# Editing a minibinder against a ferredoxin subunit

The target is the non-heme iron oxygenase ferredoxin subunit from a Paracoccaceae bacterium.

Target sequence: MSNWVEVCAEGVIEPEELKGFRVDGGDYIVCRSSEGDYFGLAGLCTHEQVKLCEGMIFDNVLECPKHFGTFDIKTGEALTAPVYKDLKTYPIKVEGGKIYLGL

Starting binder: SKEEIAKEVEKYVKEELVKAAQENEKLKFLSEELIEEMVKLLMEGKKRKAYEIIKNEFAKRGIAFDYSPSMVKFFELMKKLRREIVKILSQ

Backbone model:
């Protein structure tokens, strides 16, 4: 079963932006697509385990800030070198004006 | 006017970018002129092109994003400039 953790209010994260959250020693990100939908992902790049929350999103593609590996924000799929392992995805629930991350 | 307020924000963010660059040894190579070019692109909504300038300069110099406060601040200013301007002009 997922453990739902409130991470922020709906609307705090703008389209094509992300925000990092640290929960119980784990790092996570919530990305918002250009269409306005929310996606939960592991917060560390699979290449060097650096924080993805400092990266940028272009056309719903997340770019790691250190070595520029890219991921699809909707699926976590690794798209370009140096990354080749997908990010784990986590369910998102929007309820009562709040965003919840399912861990 | 909204246009005047937007120009004040642009001036302020440019000054903050220059200051953040001067506070970081890895960013000191950024001339004020190069930062001005990046700001103009951000004002035009060309976030990808502005980011590619700094990314290409990093690649040429073997510099990596180091998560220091001034490096984080520099990139956060770049990410949010256009959104702040759009908010002002849409009000």
């Amino acid at each position: 079963m997922s453990n739902w953790v409130e991470v922020c209010a709906e609307g705090v994260i703008e389209p094509e932006e992300l925000k990092g959250f640290r929960v119980d020693g784990g790092d996570y990100i919530v990305c918002r697509s250009s269409e306005g939908d929310y996606f939960g992902l592991a917060g560390l790049c699979t290449h060097e385990q650096v924080k993805l929350c400092e990266g940028m999103i272009f056309d719903n593609v997340l770019e790691c800030p250190k070595h520029f590996g890219t991921f699809d924000i909707k699926t976590g799929e690794a798209l370009t070198a140096p990354v080749y392992k997908d990010l784990k995805t986590y369910p998102i629930k929007v309820e009562g004006g709040k965003i919840y991350l399912g861990l | 006017s909204k246009e005047e307020i937007a120009k004040e924000v642009e001036k302020y963010v440019k000054e903050e970018l220059v200051k953040a660059a001067q506070e970081n040894e890895k960013l000191k190579f950024l001339s004020e002129e190069l930062i001005e070019e990046m700001v103009k692109l951000l004002m035009e909504g060309k976030k990808r092109k502005a980011y590619e300038i700094i990314k290409n300069e990093f690649a040429k110099r073997g510099i990596a994003f180091d998560y220091s406060p001034s490096m984080v601040k520099f990139f956060e200013l770049m990410k949010k400039l256009r959104r702040e301007i759009v908010k002002i002009l849409s009000q």

All structures and binding outcomes here are computational predictions, and none has been measured.

## The binder's loop and its flanking helices

How does a variant with Y67F and F75L compare with the starting design? The binder's loop residue Tyr67 lies against target Val50, Lys51 and Glu54 and hydrogen-bonds to the Lys51 backbone, while Phe75 in binder helix 4 grazes target Met56. The variant is predicted to bind more weakly, with no reliable pose. The lost hydroxyl may matter, but the edits cannot be separated.

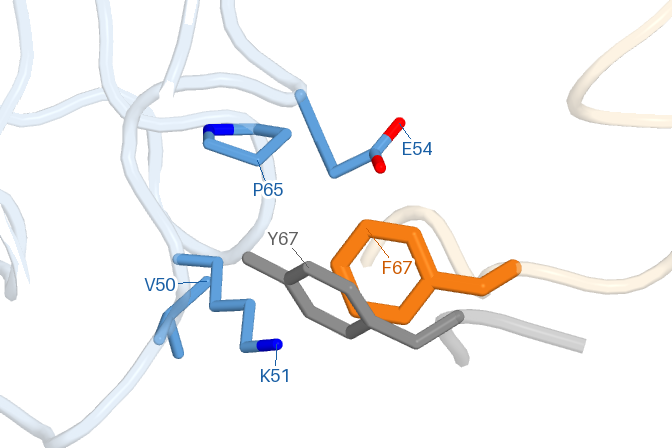
Y67F near target Val50, Lys51, Glu54 and Pro65, with the old side chain gray, the new one orange and the target's residues blue. These views use one predicted model apiece and draw its polar contacts as dashes; the text follows the consensus of the predictions, so the two can differ.

Would you expect R83N to help, given that Arg83 in binder helix 4 touches target Glu14 and forms a salt bridge with Glu17? No, predicted engagement is about the same, and the starting design stays. Asparagine keeps only the Glu14 contact, suggesting that the bridge adds little in this pose.

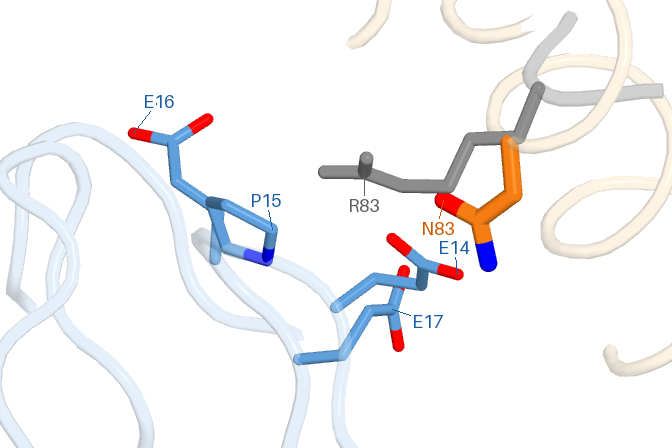
R83N beside target Glu14, Pro15, Glu16 and Glu17.

In binder helix 3, Arg48 rests on target Phe58 and pairs with Asp59. Is the R48H variant worse at binding? Yes, it is predicted to be worse, and its placement is uncertain. Histidine, shorter and mostly neutral, probably cannot replace that charge pair.

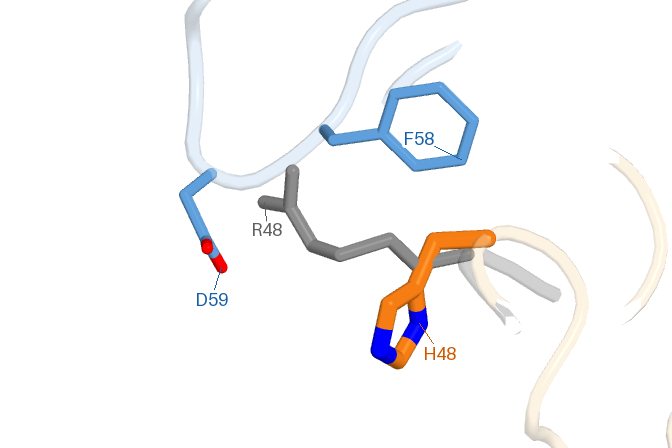
R48H overlaid on the earlier pose, near target Phe58 and Asp59.

How does binding change with V72F, where Val72 in binder helix 4 touches target Glu54? Predicted binding weakens, and no dependable pose emerges. A bulky ring may fit poorly against this acidic side chain.

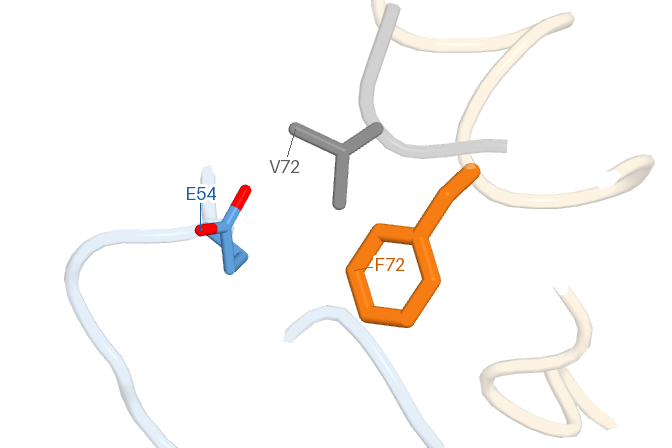
V72F beside target Glu54.

Would Y67H help, replacing the binder tyrosine that lies along target Val50, Lys51 and Glu54? No, it should hinder engagement, and the binder cannot be placed reliably. Histidine can form hydrogen bonds, but may be too short to reach the target's Lys51 backbone.

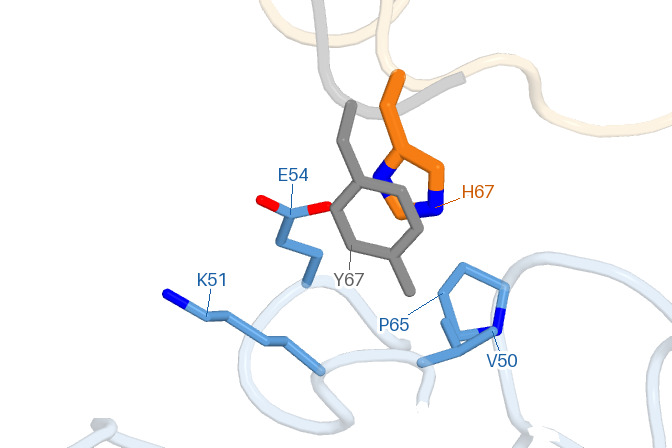
Y67H near target Val50, Lys51, Glu54 and Pro65.

Lys47 in binder helix 3 hydrogen-bonds to the backbone of target Ile57 and leans on Phe58. Is the K47S variant worse at binding? No, it is predicted to be better, and becomes the best design so far.

The pose shifts. Binder Ser47 and Arg48 both make backbone hydrogen bonds to target Asp59, although the Arg48 salt bridge disappears. Binder Tyr51 trades target Met56 for Glu63, and binder Lys55 leaves target Phe68. A small side chain may let the helix settle where its backbone can bond to the target.

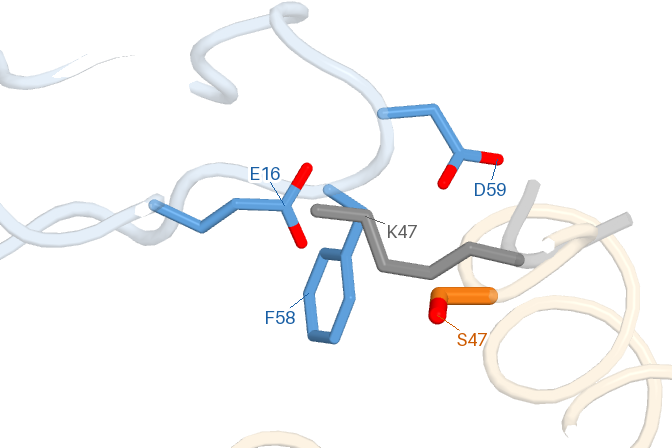
K47S near target Glu16, Phe58 and Asp59, with the old binder overlaid on the new pose.

## Around the target's Glu63 and Glu17

With Ser47 carried forward, how does K55L fare, given that Lys55 in binder helix 3 forms a salt bridge with target Glu63? It is predicted to bind far more weakly than the best design so far, without a trustworthy pose. Leucine offers the carboxylate no countercharge, which is the likely cost.

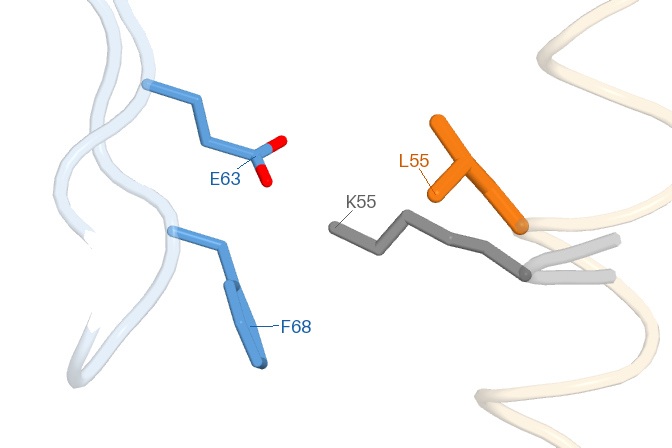
K55L overlaid on the earlier pose, near target Glu63 and Phe68.

Binder Lys79, in helix 4, now hydrogen-bonds to the backbones of target Glu16 and Ile57 and lies against Phe58. Binder Arg83 touches target Glu14 and bonds to the Pro15 backbone, and both basic residues pair with target Glu17. Would K79T with R83W help? No, the pair should greatly hinder engagement, and no clear pose is found. Removing both charges beside an acidic patch is a plausible cause, though neither edit can be blamed alone.

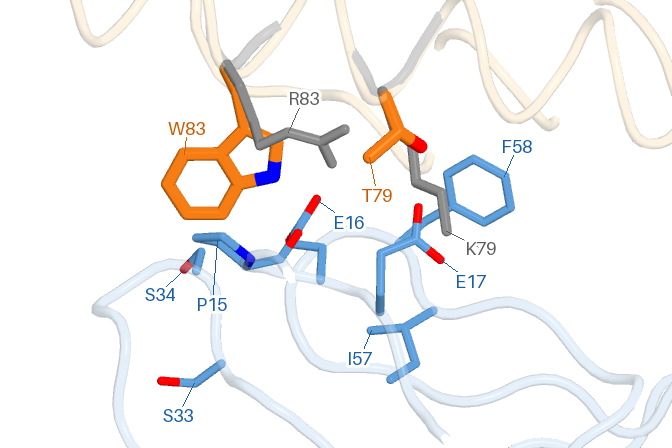
K79T and R83W overlaid on the earlier pose, near target Pro15, Glu16, Glu17, Ile57 and Phe58.

In binder helix 3, Tyr51 rests on target Phe58 and hydrogen-bonds to Glu63, while binder Glu52 sits near that same negative charge. Is a variant with Y51Q and E52D worse? Yes, its predicted binding is weaker. Binder Gln51 keeps only target Phe58, and binder Asp52 makes no steady contact. Binder Arg48 gains bonds to the target's Phe58 and Val61 backbones, but these apparently do not make up for the combined changes.

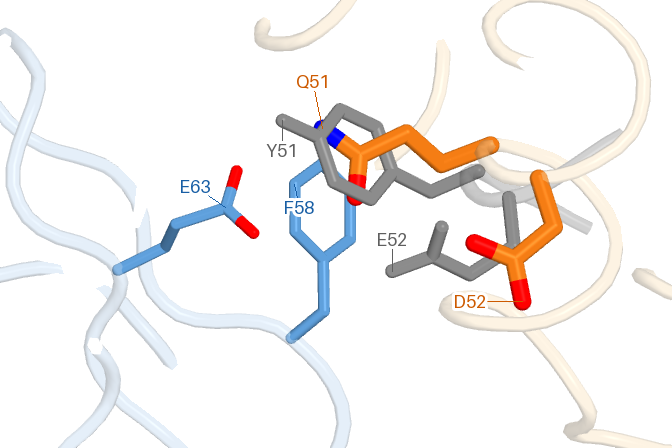
Y51Q and E52D beside target Phe58 and Glu63.

Since the shift, binder Tyr67 nestles among target Gly55, Met56, Pro65 and Phe68 and hydrogen-bonds to Glu63. How does Y67R compare? Predicted binding is far weaker. Arginine only skims target Glu54, Gly55 and Met56, and binder Arg83 loses its salt bridge. Despite the nearby acids, this largely nonpolar site seems to prefer a ring with a polar tip.

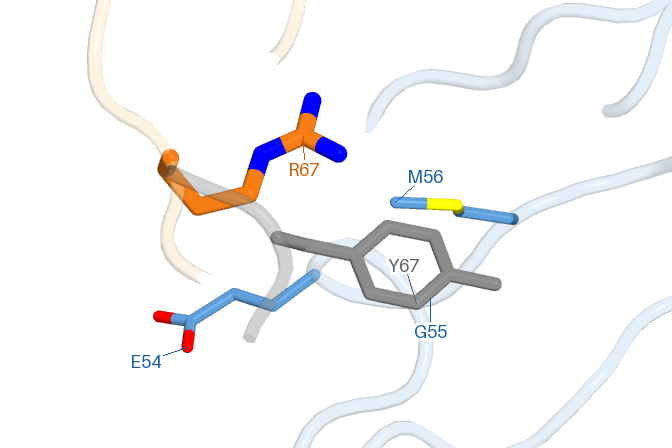
Y67R near target Glu54, Gly55 and Met56, with the old binder overlaid on the new pose.

Would you expect K46E with Y67G to help? The binder's loop residue Lys46 just brushes target Asp59, while its Tyr67 fills the site beside target Pro65. No, engagement should suffer greatly, and the pose becomes uncertain. Glycine removes the ring and glutamate may repel target Asp59, so either edit could contribute.

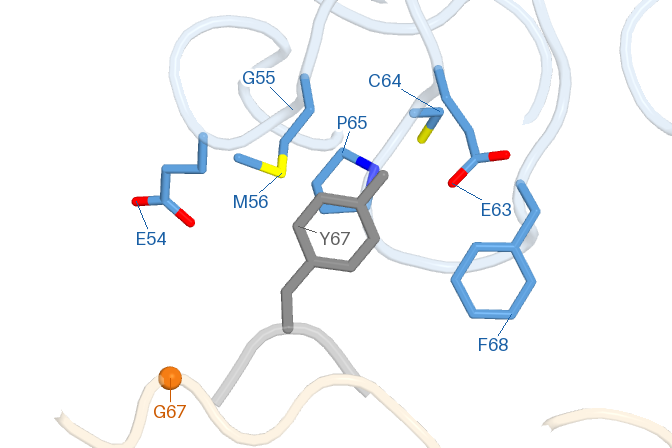
Y67G overlaid on the earlier pose, near target Gly55, Met56, Glu63, Pro65 and Phe68.

Is binding worse with R83M, which replaces the binder arginine spanning target Glu14, Pro15 and Glu17? Yes, it is predicted to be far worse, with no settled pose. Methionine has length but neither charge nor a side-chain hydrogen-bond donor. Asparagine was tolerated before the shift, so the arginine may matter more now that it bonds to the target's Pro15 backbone.

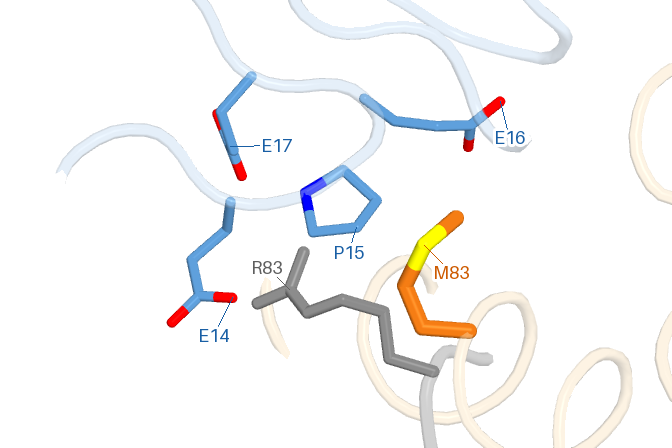
R83M overlaid on the earlier pose, near target Glu14 through Glu17.

## The binder's amino terminus and helix 4

How does S1G compare, when binder Ser1 has no steady contact with the target? It is predicted to bind more tightly, and joins K47S in the best design so far. Glycine makes no steady contact either. Elsewhere, binder Tyr51 regains target Met56, and one like-charge pairing (binder Glu52, target Glu63) gives way to another (binder Glu76, target Glu17). These contacts do not readily explain the gain.

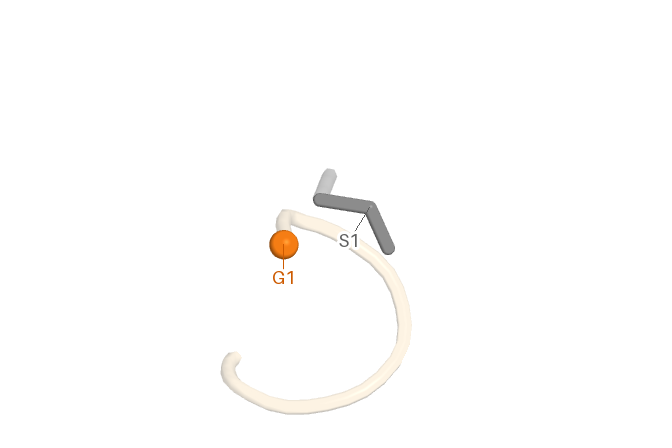
S1G, with no target residue close enough to draw.

Would F75R help, now that binder Phe75 sits against target Met56 and Phe58? No, it should severely hinder engagement, and the variant has no convincing pose. Although the target has many acids, this patch is hydrophobic, and burying a charge there is probably costly.

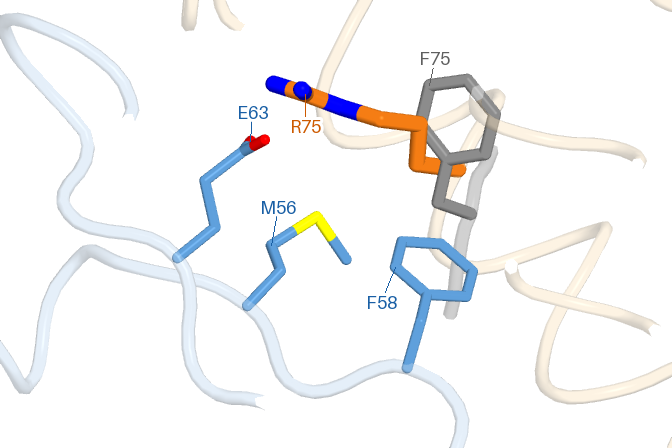
F75R near target Met56, Phe58 and Glu63.

Binder Lys79 still links the target's Glu16 and Ile57 backbones, Glu17 charge and Phe58 ring. Is the K79L variant worse? Yes, predicted binding falls sharply, and its placement is unreliable. Leucine could supply nonpolar contact, so this single edit points to the lysine's charged tip as important.

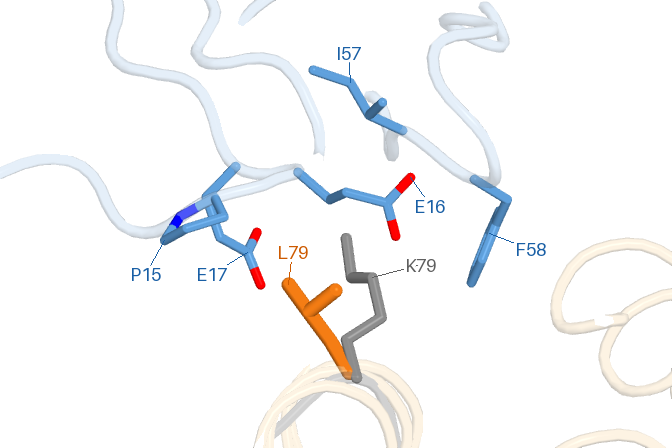
K79L overlaid on the earlier pose, near target Glu16, Glu17, Ile57 and Phe58.

In the best design so far, binder Arg83 touches target Glu14 and Pro15 and bonds to the latter's backbone. How does R83K compare? It is predicted to bind more weakly. Lysine keeps the hydrogen bond and pairs with target Glu17, but loses the packing, and binder Tyr51 leaves target Met56. Arginine's broad, flat end seems to offer something beyond charge.

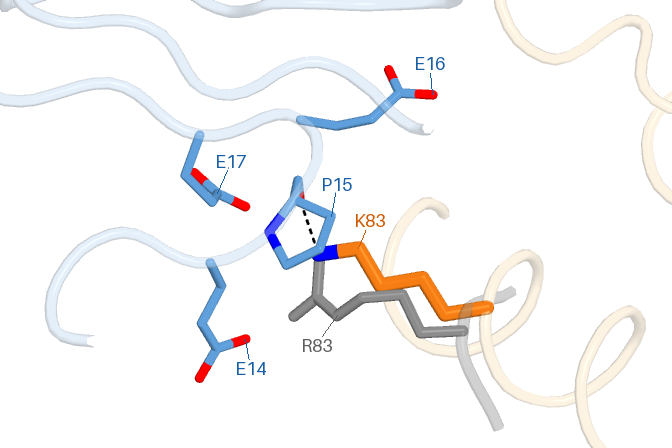
R83K beside target Glu14 through Glu17.

## Binder helix 3 and the target's Glu63 and Phe68

Would you expect Y51F to help, where binder Tyr51 contacts target Met56, Phe58 and Glu63 and hydrogen-bonds to the last? No, it should hinder engagement. Phenylalanine still meets target Phe58 and Glu63, but loses Met56 and the hydrogen bond. The hydroxyl probably makes the ring a better neighbor for the carboxylate.

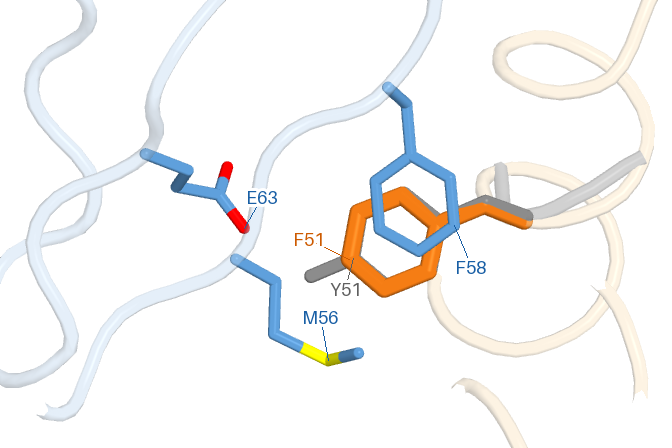
Y51F beside target Met56, Phe58 and Glu63.

Binder Lys55 pairs with target Glu63, and Glu76 in binder helix 4 lies near target Glu17. Is a variant with K55R and E76K worse? No, it is predicted to be better, and both edits are kept. Binder Arg55 retains the salt bridge and reaches target Phe68, while binder Lys76 grazes target Glu17 and Met56. Binder Tyr51 loses its Met56 contact. Added packing, relieved repulsion or both could explain the gain.

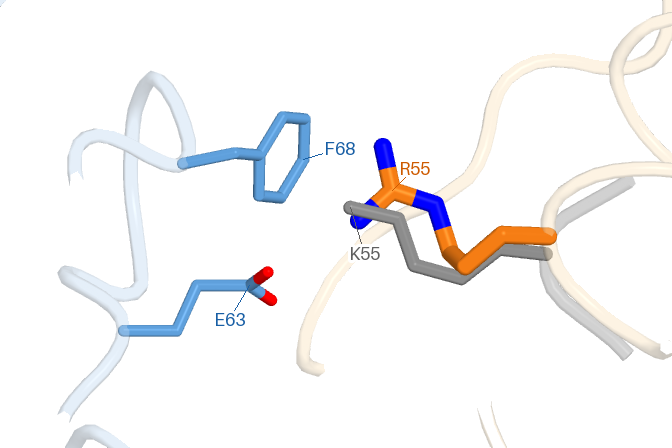
K55R beside target Glu63 and Phe68.

How does R55Y with V72I compare, given that binder Arg55 engages target Glu63 and Phe68 while binder Val72 only brushes target Met56? Predicted binding is far weaker. Tyrosine keeps the Phe68 contact without the salt bridge, isoleucine remains marginal, and binder Arg83 slips off target Glu14. The lost charge is a likely cause, echoing K55L, though R55Y is not tested alone.

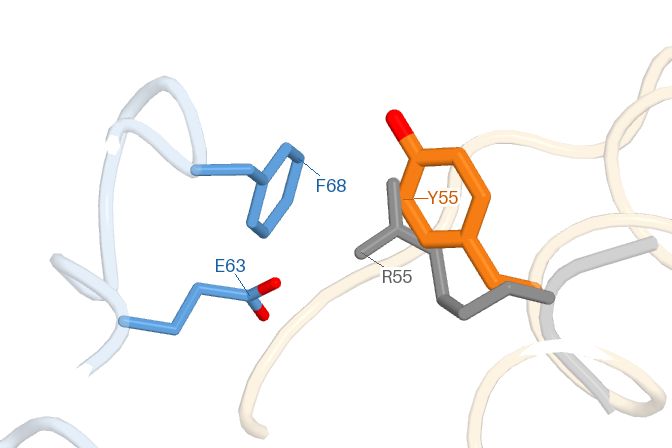
R55Y beside target Glu63 and Phe68.

## The whole interface

The best design overall carries S1G, K47S, K55R and E76K. It is predicted to bind far better than the starting design, with a confidently modelled interface.

Final binder: GKEEIAKEVEKYVKEELVKAAQENEKLKFLSEELIEEMVKLLMEGKSRKAYEIIRNEFAKRGIAFDYSPSMVKFFKLMKKLRREIVKILSQ

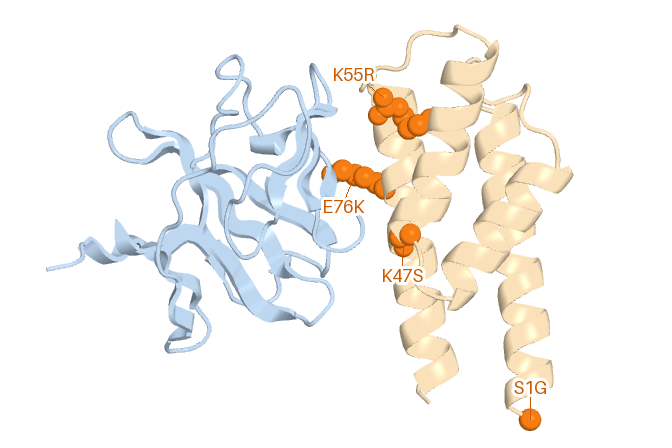
The final complex, with the target pale blue, the binder pale orange and side chains that differ from the start as orange spheres.

What, then, does this target want from a binder? The predictions favor aromatic rings over its Met56, Phe58, Pro65 and Phe68, supplied by binder Tyr51, Tyr67 and Phe75, with both tyrosines hydrogen-bonding to target Glu63. Around those rings they favor long, positive side chains: binder Arg55 for target Glu63, and binder Lys79 and Arg83 for target Glu17 and nearby backbone. They also favor a small serine at binder position 47, where it and Arg48 make backbone hydrogen bonds to target Asp59.

The predictions argue against putting arginine in place of the binder's rings at 67 or 75, dropping the hydroxyl at 51, or, in this pose, placing nonpolar side chains at 55, 79 or 83. Positive charge appears useful where it meets an acid or a backbone oxygen while leaving the aromatic contacts intact.